# Editing a minibinder against a DUF6841 protein

Our target is a DUF6841 domain-containing protein from Paracoccaceae.

Target sequence: MAREIETFIEGYRKSLGEGDIESVVAAYRLPLPVIRPDRTVMVTEARVLHAEITKIIDTYRWAGMRTIAIGGLRIDGFDPGMHMVSLTWRPLNEIGEEVAAVDVTYAVRRTMGGARIAAVVAHNEERRRDPLISAWYHQLTSQVAEARRGKT

Starting binder: SDPRLEEIFRRGGASEEQQRRIREEVSKYPALREALAQALSNVKKFGLPDSKLKEYVKLFLEVVSQ

A model of the two together, with the target as the first chain:
């Protein structure tokens, strides 16, 4: 049971790191509650889920993600068909540097077609560095230095 | 005038002083205009809140003031 969930999470990790949007989307069930500290959003349409997954993957790829690692994996099973999975997603660039860290908890339910994510708890902290701003800041610093050299 | 800069100033809540400083730097170093345009593009592409655009403006001024 826990082995099946570990295999499911590893498959999801691989799909996410490879930017395989269709495989990531396929890991979910609809309707999907996405629970945030201040609100719950119910995703009821596949095209909306696809758009949200696309945004997430595009953000990580822009920040330089080549692969993604799992931190702090915790699996709490209540019966053979229901698990709570907590982890930190750690997208890594080509030299192995972490470009983001995103804490999430999933409710994973076994279906006739395999394990599926049935709910998401997004417990992000605002203090974590935004990989998109970080990459932009480094590019800006380089551009300013280059511009000032060319002026002399 | 660059409509991308005007949108950045409005949505990012740039003060008159910040706007003036940014216009001066972009006039001096035209390539830096595209850096700010990229910040706006990121906010639009990824559906980020205007508070992120405000952060981009602040960081731009921080870098060019060094």

Every structure and outcome here is a computed prediction that no experiment has verified.

## 1. R4V/A39G

Variant R4V/A39G is predicted to enhance affinity greatly. Binder position 4 has no steady target contact before or after. At 39, glycine gives up alanine's packing against target W136, while binder Q38 gains a hydrogen bond to target Q143. Perhaps helix 3 settles differently, though we cannot credit either edit alone. This becomes our parent sequence, the one we edit next.

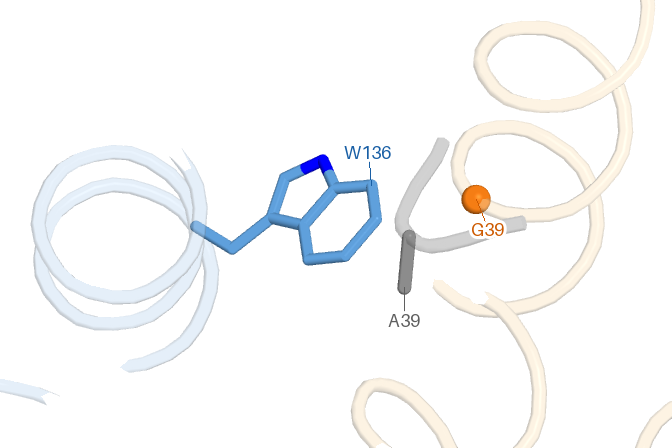
A39G beside target W136, with the old side chain gray, the new one orange and target residues blue. In every panel, a dashed line is a polar contact in that particular model; only those that persist from model to model count as bonds in the text.

## 2. L48V/F60I

The predicted outcome of L48V/F60I is a large loss of binding. In the binder's loop, the shorter valine trades target W136 for L132. On helix 4, isoleucine only grazes target L140, where phenylalanine packed. Both edits shrink hydrophobic side chains, which may loosen the fit. We keep the parent.

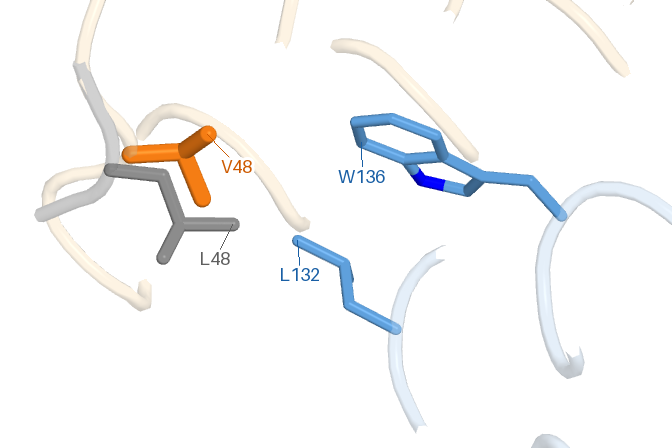
L48V with target L132 and W136, the old binder overlaid on the new pose.

## 3. V64D/Q66V

With V64D/Q66V, the binder likely ranks far below the parent sequence. In the parent, both positions hydrogen-bond to target R148 through the backbone, and Q66 also bonds to target Y137. The variant has no reliable pose and is dropped. A charge replacing valine at the end of helix 4 is one plausible cause.

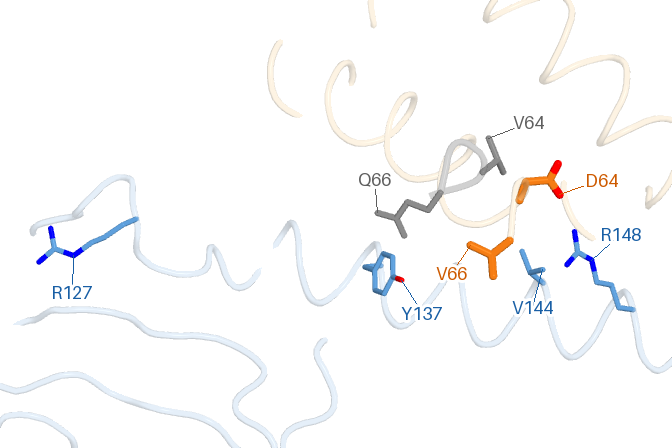
V64D/Q66V with target R127, Y137, V144 and R148.

## 4. E55M/E62K

E55M/E62K is expected to destabilize the complex. Methionine looks reasonable: it removes a negative charge near target E126 and packs against target I133. But lysine at 62 breaks the salt bridge to target R127, and that may outweigh any benefit. The parent stays.

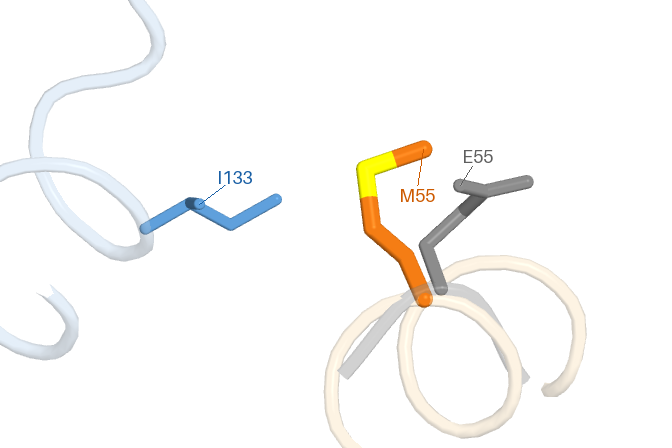
E55M with target I133, the old binder overlaid on the new pose.

## 5. Y29P

The computed verdict on Y29P is strongly detrimental. From the loop before helix 3, the binder's tyrosine lies against target A147 and R148. Proline keeps only A147, and the pose shifts. This single edit suggests that the ring's reach matters, although proline also constrains the backbone. We keep tyrosine.

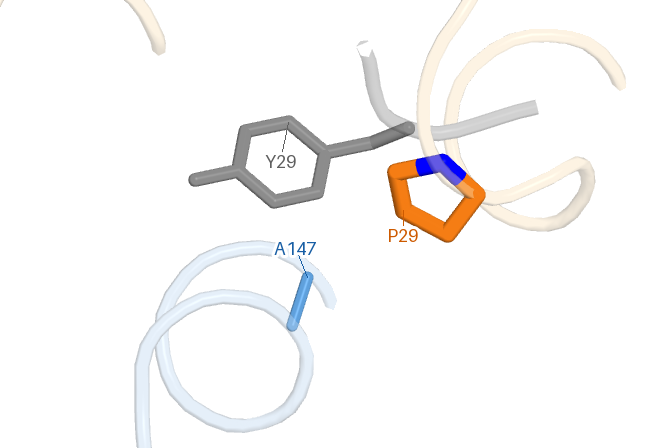
Y29P with target A147, the old binder overlaid on the new pose.

## 6. A35W/Y56F

Consider A35W/Y56F, which is predicted to worsen binding sharply. In the parent, A35 on helix 3 meets target Q143, and Y56 on helix 4 meets target W136 and L140. The variant cannot be placed confidently, so we discard it. Tryptophan may crowd the interface, but the lost tyrosine hydroxyl could matter too.

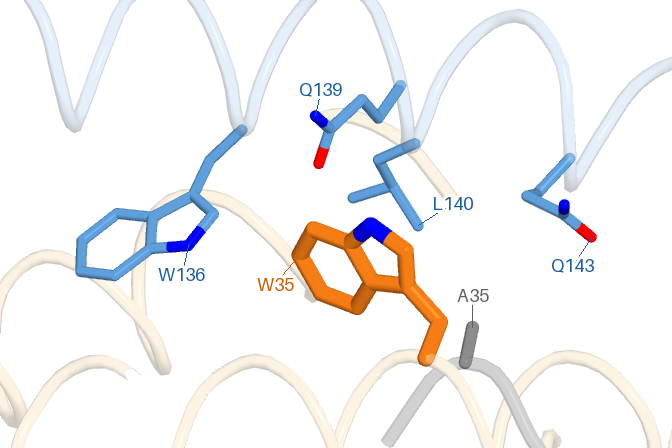
A35W with target W136, Q139, L140 and Q143.

## 7. A35L/N42F/V63L/V64I

Variant A35L/N42F/V63L/V64I is modelled as greatly lowering affinity. L35 adds target L140, F42 spreads from target W62 onto T59 and L132, and I64 preserves the backbone bond to target R148. However, leucine at 63 trades target Y137 and V144 for T141, and binder Q38 loses its hydrogen bond. The added bulk may spoil the fit, and the parent stands.

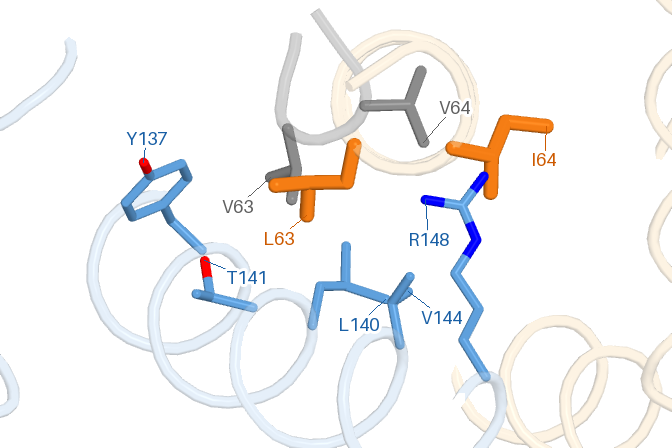
V63L and V64I with target Y137, L140, T141, V144 and R148.

## 8. F46S

The predicted outcome of F46S is an improvement in binding. Phenylalanine on helix 3 packed against target W62, whereas serine makes no lasting contact. Meanwhile, binder N42 gains a hydrogen bond to target W136, and binder L48 leaves that ring. The benefit may therefore be indirect, through better placement of a neighbour. We carry F46S forward.

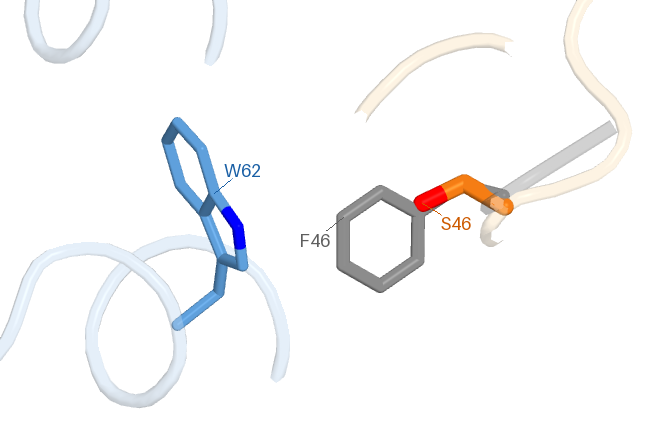
F46S with target W62.

## 9. V43L

With V43L, the binder likely falls far below the parent sequence. The binder's valine, on helix 3, packs against target W136, and with leucine no dependable pose emerges. Notice that we have added just one carbon and moved the branch point. The fit here appears tight, so valine stays.

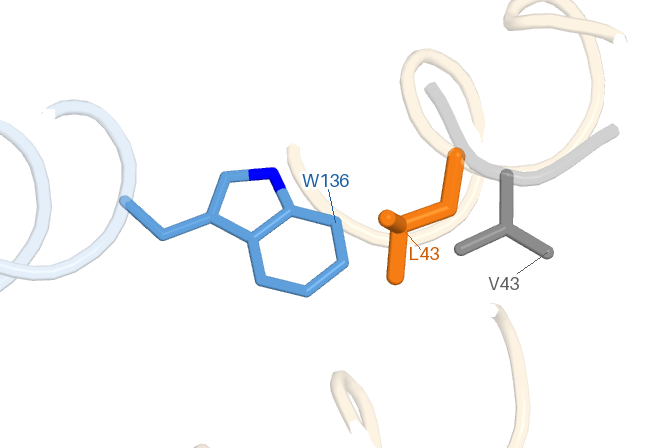
V43L with target W136, the variant overlaid on the earlier design's pose.

## 10. Y29N/V64I

Y29N/V64I is expected to destabilize the complex severely. The parent's tyrosine packs on target A147 and R148, and its V64 backbone bonds to R148, but the variant has no trustworthy pose. Design 7 held a pose with I64, so suspicion falls mainly on losing the ring. Neither edit is kept.

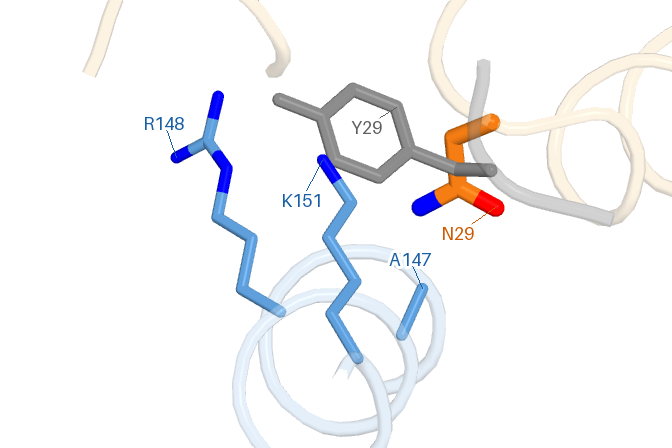
Y29N with target A147, R148 and K151.

## 11. Q66S

The computed verdict on Q66S is that it makes little difference. The binder's terminal glutamine hydrogen-bonds to target Y137 and, through the backbone, to R148; serine merely brushes R148. Bonds at a presumably mobile chain end seem to be worth little. We stay with the parent.

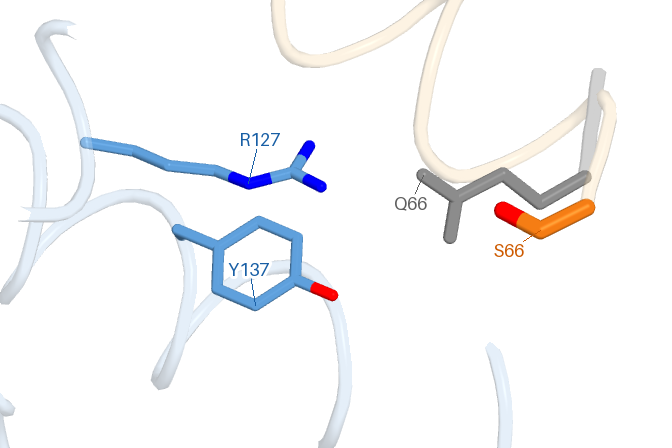
Q66S with target R127 and Y137.

## 12. Y29Q/A35T/K52W

Consider Y29Q/A35T/K52W, which is predicted to weaken binding greatly. Tryptophan at 52 covers target L132, I133 and W136, where lysine only skimmed W136. T35 still meets target Q143. But Q29 loses target A147, and binder Q38 and N42 lose their hydrogen bonds. Those losses may mask a useful ring at 52. The parent remains.

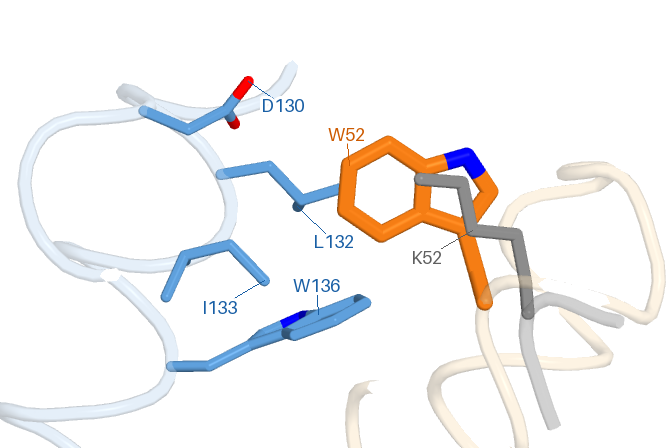
K52W with target D130, L132, I133 and W136.

## 13. E16P/S46F/K52Y

Variant E16P/S46F/K52Y is predicted to enhance affinity. Position 16, on helix 2, stays clear of the target. Phenylalanine returns at 46, now against target D58 and L132 rather than W62, so its value may depend on its surroundings. Tyrosine at 52 replaces lysine's glancing contact with packing across target D130, L132, I133 and W136, plus a hydrogen bond to D130. A ring with a polar tip suits such a patch, though its share of the gain is unknown. This is our new parent.

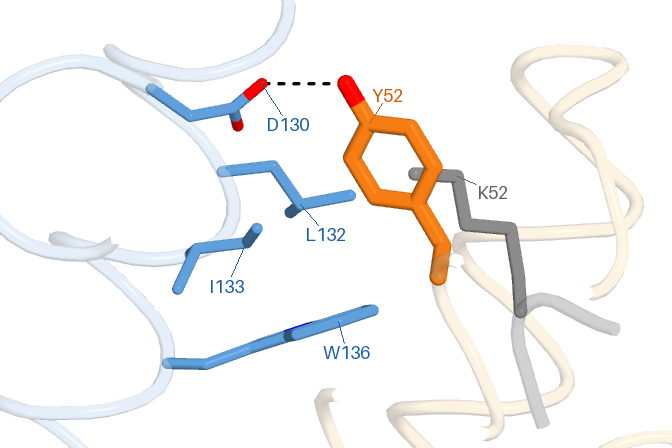
K52Y with target D130, L132, I133 and W136.

## 14. E55D/L59R

The predicted outcome of E55D/L59R is a steep loss of binding. On the parent's helix 4, E55 rests against target I133, and L59 against target W136, Y137 and L140. The variant yields no confident placement. Pushing arginine's charge into that hydrophobic patch is the likelier problem. We keep the parent.

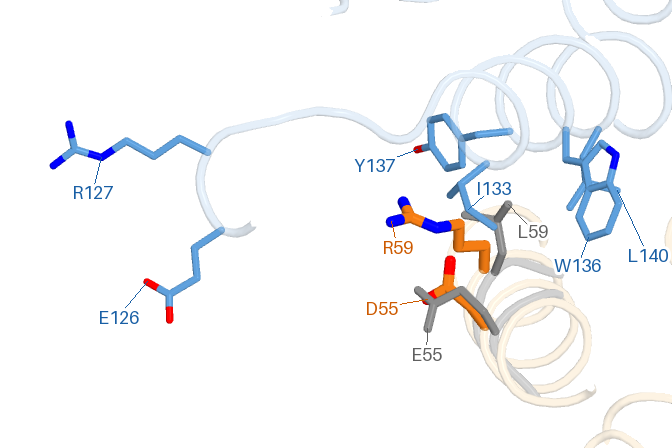
E55D/L59R with target E126, R127, I133, W136, Y137 and L140.

## 15. Y29N/Y52K/V57I

With Y29N/Y52K/V57I, the binder likely ranks well below the parent sequence, by a large margin. We remove the ring on target A147, R148 and K151, and the ring on the patch around target I133. Binder V57 had no steady target contact. No reliable pose remains, plausibly because both aromatic anchors are gone, and we drop the design.

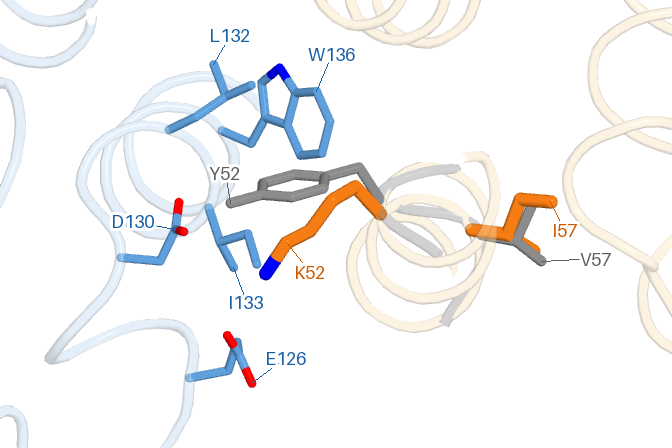
Y52K and V57I with target E126, D130, L132, I133 and W136, the variant overlaid on the earlier design's pose.

## 16. Q38S/E55W/Q66V

Q38S/E55W/Q66V is expected to destabilize the complex substantially. Serine loses glutamine's packing on target W62, while V66 retains the backbone bond to target R148. Tryptophan at 55 reaches target E126 as well as I133, but binder L59 loses target L140. The new ring may be disturbing its neighbours, though we cannot separate the edits. The parent is unchanged.

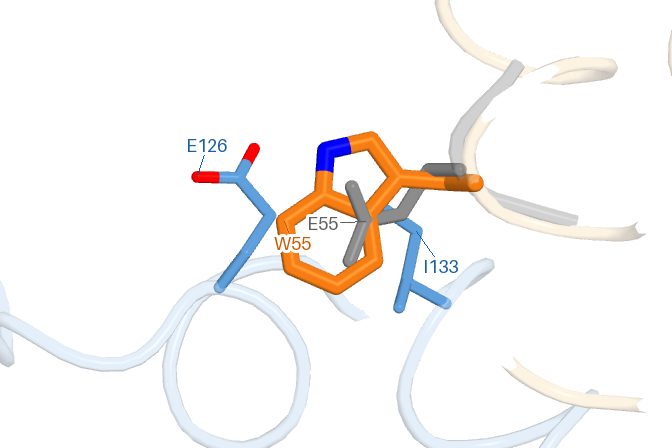
E55W with target E126 and I133.

## 17. A35E/G39A/N42Q/K58S

The computed verdict on A35E/G39A/N42Q/K58S is beneficial. Alanine at 35 hardly reached target L140 and Q143; glutamate packs on both and hydrogen-bonds to target Q139. Alanine at 39 firms up glycine's faint contact with target W136. Q42 keeps target W62 and the hydrogen bond to W136 but releases L132, and position 58 has no steady contact either way. Helix 3 may now fit more closely, and we keep all four edits.

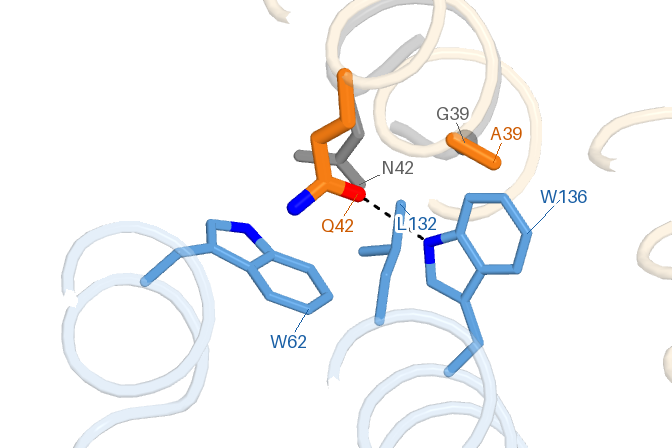
N42Q and G39A with target W62, L132 and W136.

## What this target wants

Design 17 is the best overall, predicted to bind far better than the start through a confidently modelled interface. It carries R4V/E16P/A35E/N42Q/K52Y/K58S, with positions 39 and 46 back at their original residues.

Final binder: SDPVLEEIFRRGGASPEQQRRIREEVSKYPALREELAQALSQVKKFGLPDSYLKEYVSLFLEVVSQ

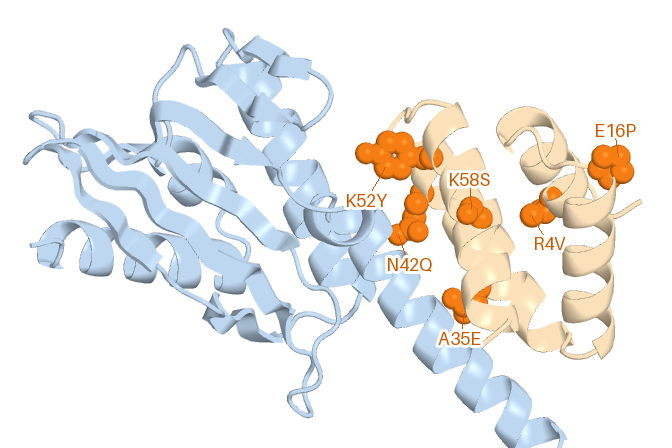
The final complex, with the target pale blue, the binder pale orange and side chains that differ from the start as orange spheres.

The predictions favor a close hydrophobic fit along the target helix bearing W136, Y137, L140 and V144. The binder supplies this with a small residue at 39, valines at 43 and 63, leucines at 32 and 59, and rings at 56 and 60. They also favor a tyrosine at each end: binder Y29 against target A147, R148 and K151, and binder Y52 across target L132 and I133, bonding to D130.

Around that core, the preferred design uses polar partners: binder E35 for target Q139, Q42 for target W136 and E62 for target R127. Binder Q38 rests on target W62, and the backbone at 64 holds target R148. Position 46 depends on context, and 66 tolerates serine.

Above all, the predictions argue against replacing binder Y29 or enlarging V43, the two losses isolated by single edits. More tentatively, they disfavor charge at 59 or 64, a positive residue at 62, and bulky hydrophobic residues at 35. Extra contact alone does not ensure better predicted binding.